Reading a nanobody interface on an 8-oxo-dGTP diphosphatase

The target is an 8-oxo-dGTP diphosphatase from Verrucomicrobiales, possibly one domain of the full protein.

Target sequence: MLEVVCAVIVKDGRVLLCRRAAGSHLAGQWEFPGGKVEDGEGPEAALDREIREELGCRVEVGRPFVPVEHHYPEIAIRLRPYRCRLLDGAPEALEHEEIAWFAPGDLAEAGLAGADEGVAAQIGDLSRE

Starting nanobody: QVQLQESGGGLVQAGGSLRLSCAASGRTISSYDVGWFRQAPGKEREFVAAIDSIIGSTKYVDSVKGRFTISRDNSKNTVYLEMNSLKPEDTAVYYCGALYNSKYHGPVFDNMRYWGQGTQVTVSS

The predicted pose of the binder on its target:
């Protein structure tokens, strides 16, 4: 089981998604930013590192969402999502094709797949958190 | 952003061996799928071999299976292509390419974003 973290970065009632670089014939799929937890690394440290690498900004890591397990043919992953708040810096698409802010109501149409679908299903009214 | 530099090319007799290196800087190579590609004069660039960033799965074009081996050394921030039993048709400029892959989403080796400058491999008969 591969341990993976992702950030649900919230600003003005919206969440940040990142579009993956894709093959030549298709637009890349949207996803929550994040990545694998490295050996000897805690989840918050992994998330801080991944967000700096992918977006060039800093976030405060808040409450976790419910972990999502997903089985790919070659490996199973456990995705641990965390609510995050932007601390400083504007996010930039450093490793992704593009980034964009989505209202919770638009997440179903973003085409999220795999474990990211299970994360999106947990996102409701962001103003109360 | 990751920068890539190939080395290890050169002139070798048919049946000989070479090891190419793809050294990364600016970022750790451990977060990238890495592939080797080659381009002979007057031909399109073709896929040779790749290794994914997560589980180390490898893929090879059929013409090199059993002869070439791709490997990764994260401590040296480098990916290698060990080329054995070289043939004149292996003559080409070899490029390494990389695609960021920090979350597993299946093996995709066909749309590299970062490229090295290339290294010439020439196999004489």
């Amino acid at each position: 089981m591969l341990e993976v973290v992702c950030a649900v970065i919230v600003k003005d009632g919206r969440v940040l998604l990142c579009r993956r670089a894709a093959g030549s014939h298709l637009a890349g799929q949207w996803e929550f930013p994040g990545g694998k937890v490295e050996d000897g690394e805690g989840p918050e440290a992994a998330l801080d590192r991944e967000i700096r690498e992918e977006l060039g900004c800093r976030v405060e890591v808040g409450r976790p969402f419910v972990p999502v397990e997903h089985h790919y043919p070659e490996i199973a992953i456990r995705l641990r999502p965390y609510r995050c708040r932007l601390l400083d810096g504007a996010p930039e698409a450093l490793e992704h094709e593009e980034i964009a802010w989505f209202a919770p109501g638009d997440l179903a149409e973003a085409g999220l797949a795999g474990a990211d679908e299970g994360v999106a299903a947990q996102i409701g009214d962001l103003s109360r958190e | 952003q990751v920068q890539l530099q190939e080395s290890g090319g050169g002139l070798v007799q048919a049946g000989g061996s070479l090891r190419l290196s793809c050294a990364a800087s600016g970022r750790t190579i451990s977060s990238y799928d890495v592939g080797w590609f080659r381009q002979a004069p007057g031909k399109e660039r073709e896929f040779v071999a790749a290794i994914d960033s997560i589980i180390g799965s490898t893929k090879y074009v059929d013409s090199v299976k059993g002869r070439f081996t791709i490997s990764r050394d994260n401590s040296k921030n480098t990916v290698y292509l060990e080329m054995n039993s070289l043939k004149p048709e292996d003559t080409a400029v070899y490029y390494c390419g990389a695609l960021y892959n920090s979350k597993y989403h299946g093996p995709v080796f066909d749309n590299m974003r970062y490229w090295g400058q290339g290294t010439q491999v020439t196999v004489s008969s």

The site spans a glutamate-rich helix (R49, E50, E53, E54), strands carrying L2, K36, Y72, I75 and I77, and loops around R20 to L26 and A93 to H96. Both chains are numbered sequentially, with no antibody numbering scheme. All structures here are predicted, and every outcome is computed from them rather than measured. Replacements are always in the binder, and each trial is compared with the best design so far, the reference.

1. The first trial combines Y to E at position 32 in CDR1 with Y to F at position 104 in CDR3. Y32 hydrogen-bonds to and rests against target E95, while Y104 contacts target Y72, I75 and E74. The pair scores far below the starting design, with no reliable pose. A glutamate facing E95 could be repelled, but the two effects cannot be separated.

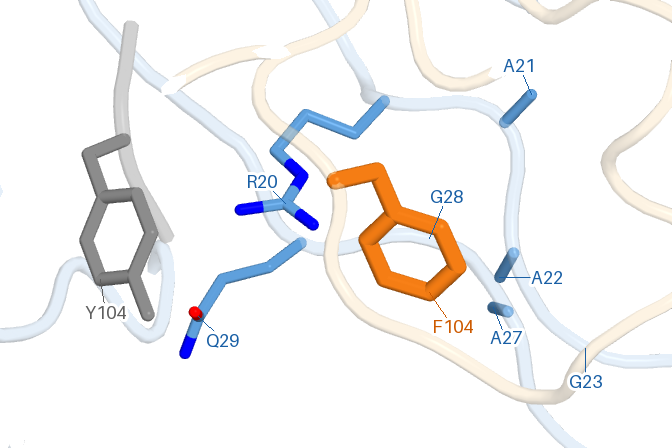
Y to F at position 104, overlaid on the earlier pose near target R20 to G23, with the old side chain gray, the new one orange and the target blue. Throughout, dashed lines are the polar contacts of just the one model drawn; the text goes by what most predictions agree on, which may be fewer bonds.

2. Next come S to R at position 31 and H to T at position 105. S31 only grazes target E53, and H105 lies against target R20. This is predicted to improve binding and becomes the reference. R31 forms a salt bridge with E53, despite target R49 nearby, and T105 hydrogen-bonds to R20. Arginine plausibly reaches acid that serine cannot, though either replacement may contribute.

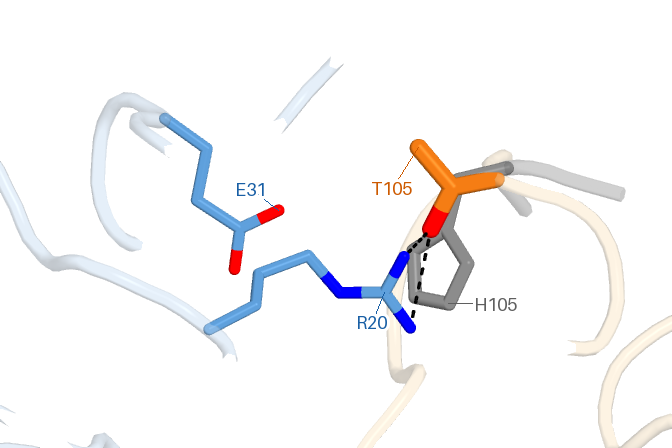
H to T at position 105, with target R20 and E31.

3. Y to N at position 114 replaces a CDR3 tyrosine that hydrogen-bonds to target E95. The variant scores level with the reference and is not kept. N114 finds no stable partner, but binder R27 now leans on E95, which may compensate.

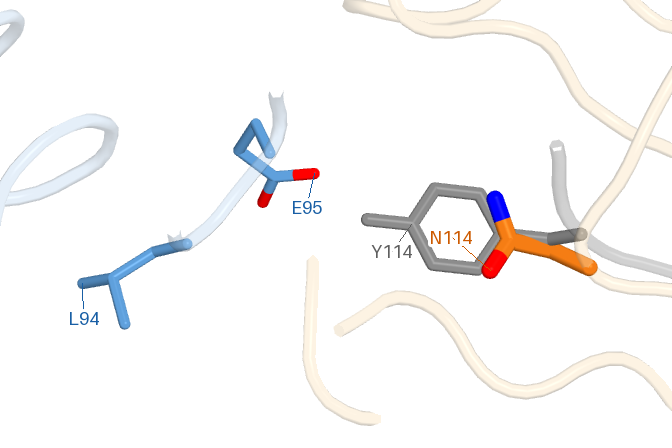
Y to N at position 114, with target L94 and E95.

4. Y to K at position 100 changes a CDR3 residue that hydrogen-bonds to target E50 and E54 and touches E95 and H96. Predicted binding is essentially unchanged, so the reference stays. K100 makes salt bridges with E50, E53 and E54, but binder Y32, S102 and K103 each lose a contact, perhaps cancelling the benefit.

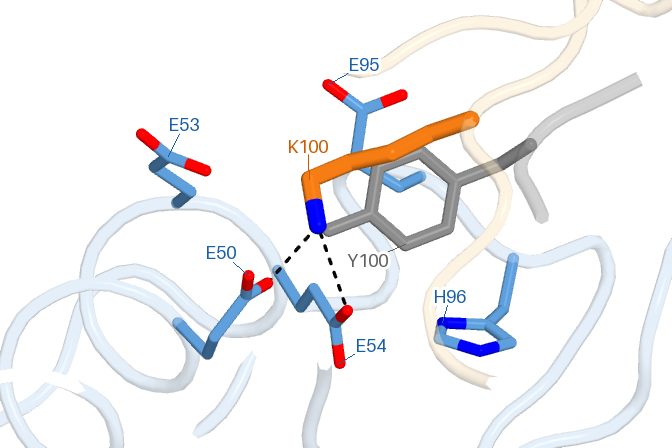
Y to K at position 100, with target E50, E53, E54, E95 and H96.

5. This trial pairs S to D at position 102 with N to Y at position 111. S102 hydrogen-bonds to target E54 and the backbone of G34 and K36, and N111 touches target G23. The result falls below the reference. Y111 spreads across target A21 to G23, while D102 loses the G34 and E54 bonds and sits near E50. Repulsion between acids is a likely, though unisolated, cause.

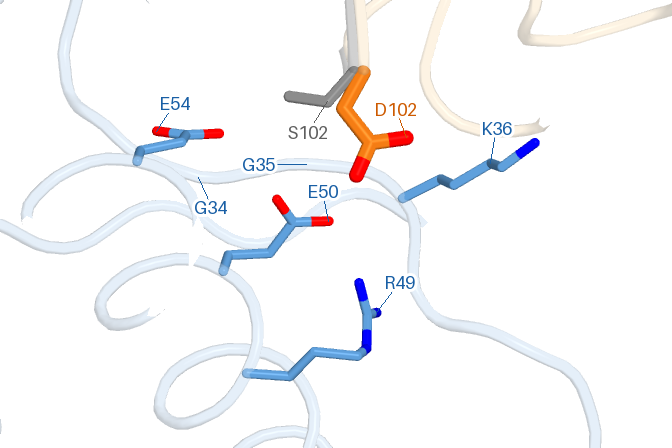
S to D at position 102, with target G34 to K36, R49, E50 and E54.

6. Here the replacements are Y to R at position 100 and T to D at position 105. Y100 bonds to target E50 and E54, and T105 to target R20. The variant scores about the same, and neither is kept. R100 forms salt bridges with E50, E53, E54 and E95, and D105 with R20. Binder S102 and K103 lose contacts, however, and burying charges costs hydration, which may offset the new pairs.

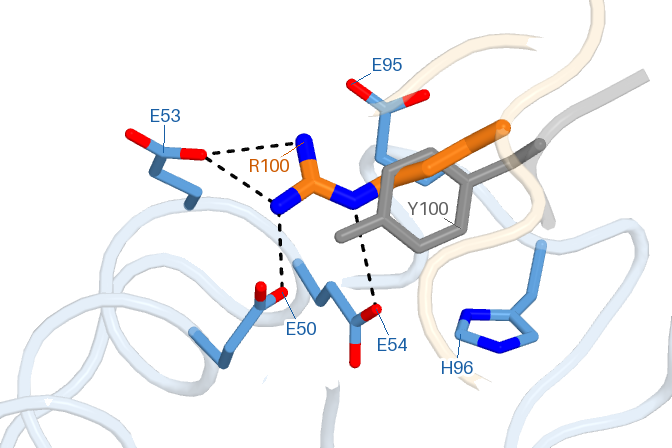
Y to R at position 100, with target E50, E53, E54, E95 and H96.

7. Y to V at position 104 swaps out a ring lying against target Y72 and I77. It is predicted to impair binding severely, and the model finds no dependable pose. As this is a single replacement, it suggests the site needs more than valine's short, branched side chain.

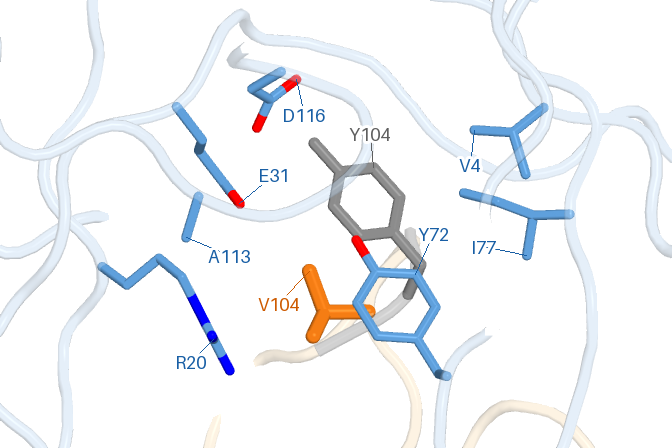
Y to V at position 104, with target V4, R20, Y72 and I77.

8. Y to R at position 100 now comes with N to V at position 111. The old residues contact the target's acidic helix and G23, respectively. The pair scores above the reference and replaces it. R100 pairs with target E50, E53 and E54, and V111 covers A21 to G23. Charge matching and nonpolar packing may both help, but since R100 brought no net gain in trial 6, it cannot take the credit alone.

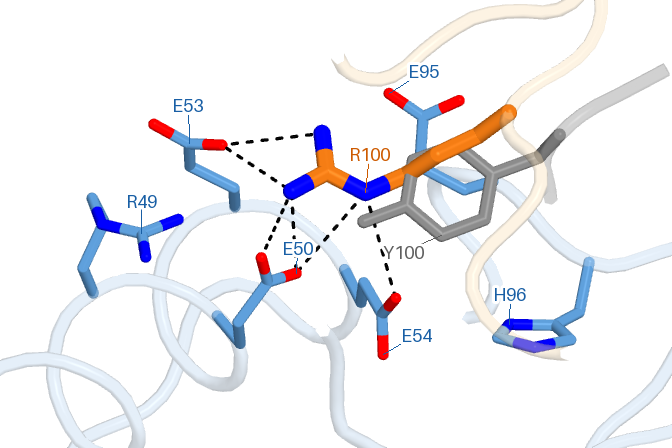
Y to R at position 100, with target R49, E50, E53, E54 and E95.

9. Y to F at position 32 joins R to N at position 100. Y32 hydrogen-bonds to target E95, and R100 engages the helix glutamates. Together they are predicted to impair binding greatly. F32, lacking the hydroxyl, has no consistent contact, and N100 is left with a hydrogen bond to E95. Either loss could explain the drop.

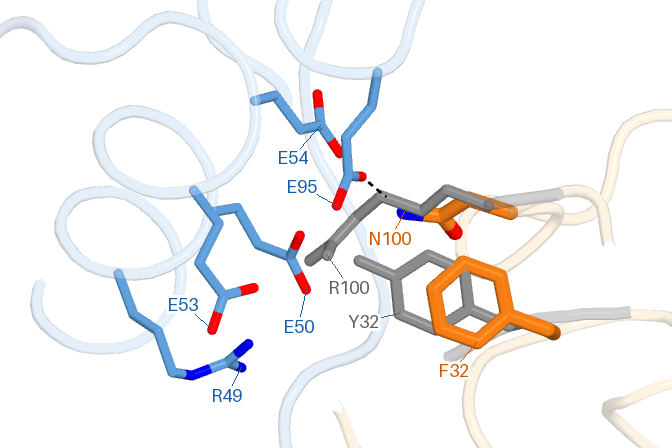
Y to F at position 32 and R to N at position 100, with target E50, E53, E54 and E95.

10. The replacements are R to Y at position 31 and Y to M at position 104. R31 has salt bridges to target E38, E50 and E53, and Y104 rests on target Y72. This design scores below the reference. Y31 touches target K36 and hydrogen-bonds to E38 and R49, while M104 scarcely reaches Y72. The new bonds apparently do not make up for the lost charge and ring contact.

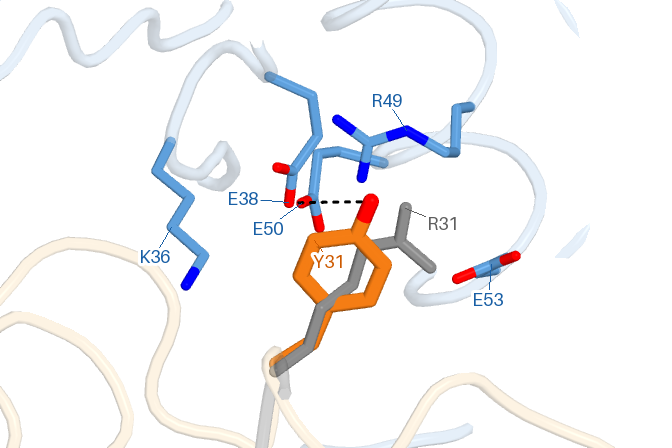
R to Y at position 31, with target K36, E38, R49, E50 and E53.

11. R to Q at position 100 is tried with Y to M at position 114. R100 pairs with the helix glutamates, and Y114 bonds to target E95 and the L94 backbone. The variant lands far below the reference, without a trustworthy pose. Position 114 tolerated asparagine earlier, so I suspect the glutamine, though neither is tested alone.

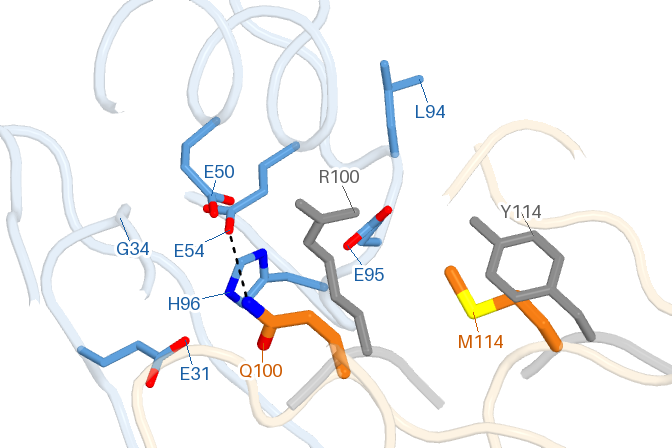
R to Q at position 100 and Y to M at position 114, with target E50, E54 and L94 to H96.

12. Y to F at position 104, on its own, removes the hydroxyl from a ring touching target Y72. Predicted binding hardly changes, and tyrosine stays. F104 keeps the Y72 contact, so the ring seems to matter more than the hydroxyl. That points toward position 32 in trial 1, although the background differed.

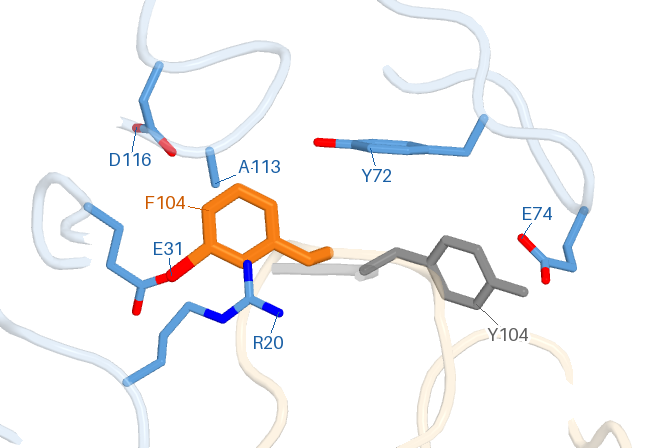
Y to F at position 104, with target R20, Y72, E74 and D116.

13. In CDR2, S to K at position 53 accompanies I to W at position 54. S53 just brushes target K36, and I54 touches target L2. The pair is predicted to improve binding and is carried forward. Both new residues hydrogen-bond to K36 through their backbones, and W54 covers target L2, V4, G35 and K36. The large ring plausibly fills this surface better, but its share is not isolated.

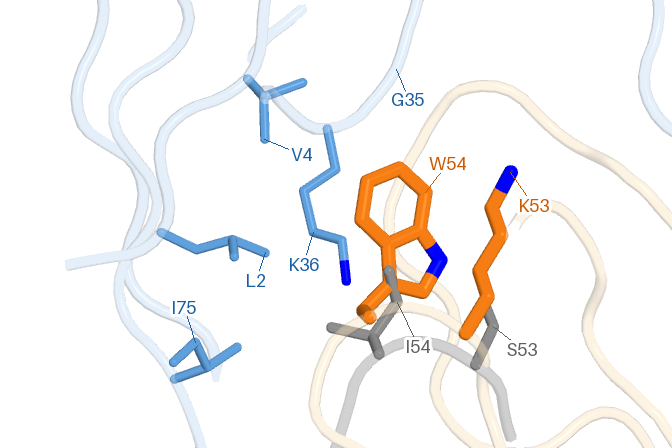
S to K at position 53 and I to W at position 54, with target L2, V4, G35, K36 and I75.

14. K to G at position 103 removes a CDR3 side chain that forms a salt bridge with target D116, touches L79 and bonds to the F32 backbone. The variant scores above the reference and takes its place. G103 makes only glancing contact with target R20, but binder N101 gains a backbone hydrogen bond with A21, and W54 shifts from V4 to I75. Glycine may let the loop settle, or spare the cost of burying a lysine.

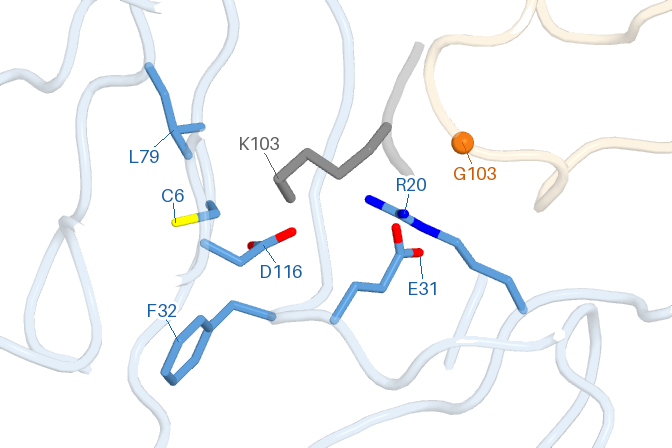
K to G at position 103, with target R20, E31, F32, L79 and D116.

15. R to N at position 31 goes with W to I at position 54. R31 pairs with target E38 and E53, and W54 covers target L2, K36 and I75. These replacements are predicted to impair binding sharply. N31 merely skims the acidic patch, and I54 loses I75 and the backbone bond to K36. Shortening both side chains probably loosens two anchors at once.

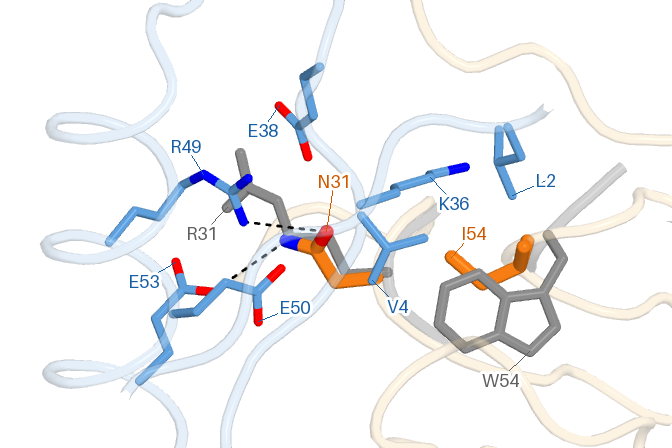
R to N at position 31 and W to I at position 54, with target L2, K36, E38 and E53.

16. Y to K at position 32 is combined with Y to F at position 104. Y32 bonds to target E95, and Y104 now nestles against target Y72, I75 and I77. The design scores far below the reference, and its placement is uncertain. Phenylalanine was tolerated in trial 12, so lysine is the likelier cause, even though its charge complements E95.

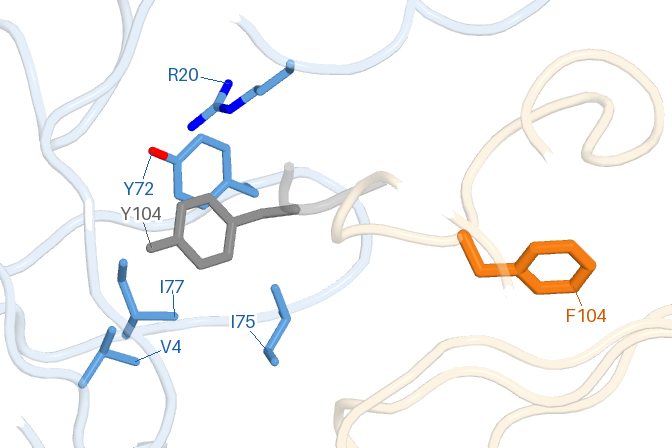
Y to F at position 104, overlaid on the earlier pose, with target Y72, I75 and I77.

17. Y to T at position 32 and Y to R at position 104 replace the same tyrosines, facing target E95 and the Y72 patch respectively. A large loss of binding is predicted, with no credible pose. Threonine may be too short to reach E95, and arginine may suit the nonpolar patch poorly.

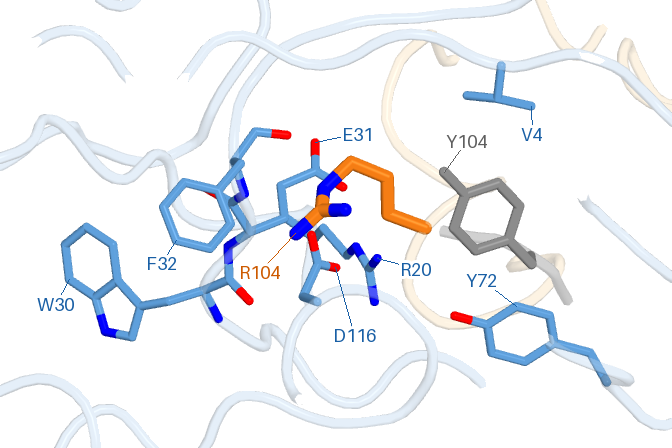
Y to R at position 104, overlaid on the earlier pose, with target V4, R20, Y72 and D116.

18. V to I at position 111 enlarges a side chain that now touches target L26. It scores on a par with the reference, so valine remains. I111 keeps the same contact, and the extra carbon appears to add little.

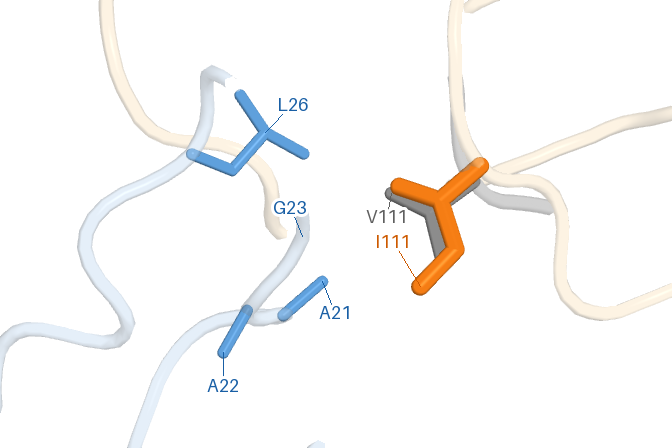
V to I at position 111, with target A21 to G23 and L26.

The best design is the one from trial 14, carrying R31, K53, W54, R100, G103, T105 and V111. It scores far above the start, with a confidently predicted interface.

Final sequence: QVQLQESGGGLVQAGGSLRLSCAASGRTISRYDVGWFRQAPGKEREFVAAIDKWIGSTKYVDSVKGRFTISRDNSKNTVYLEMNSLKPEDTAVYYCGALRNSGYTGPVFDVMRYWGQGTQVTVSS

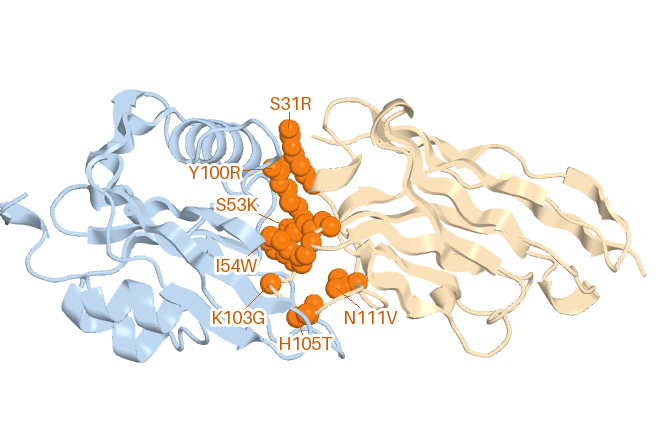
The final complex, with the target pale blue, the binder pale orange and side chains that differ from the start as orange spheres.

For this target, the predictions favor long, positive side chains at binder positions 31 and 100, facing target E38, E50, E53 and E54. They favor tyrosine at 32 against target E95, tryptophan at 54 over target L2, K36 and I75, and an aromatic ring at 104 by target Y72. Binder position 103 does better as glycine than lysine, valine or isoleucine suits 111, and 114 appears more forgiving.

The predictions argue against valine at 104 and, less directly, against replacing Y32, putting an acid at 102, or using neutral amides at 31 or 100. Most of that evidence comes from paired replacements, so individual contributions remain uncertain. Extra salt bridges alone do not reliably improve predicted binding, even on this acidic site.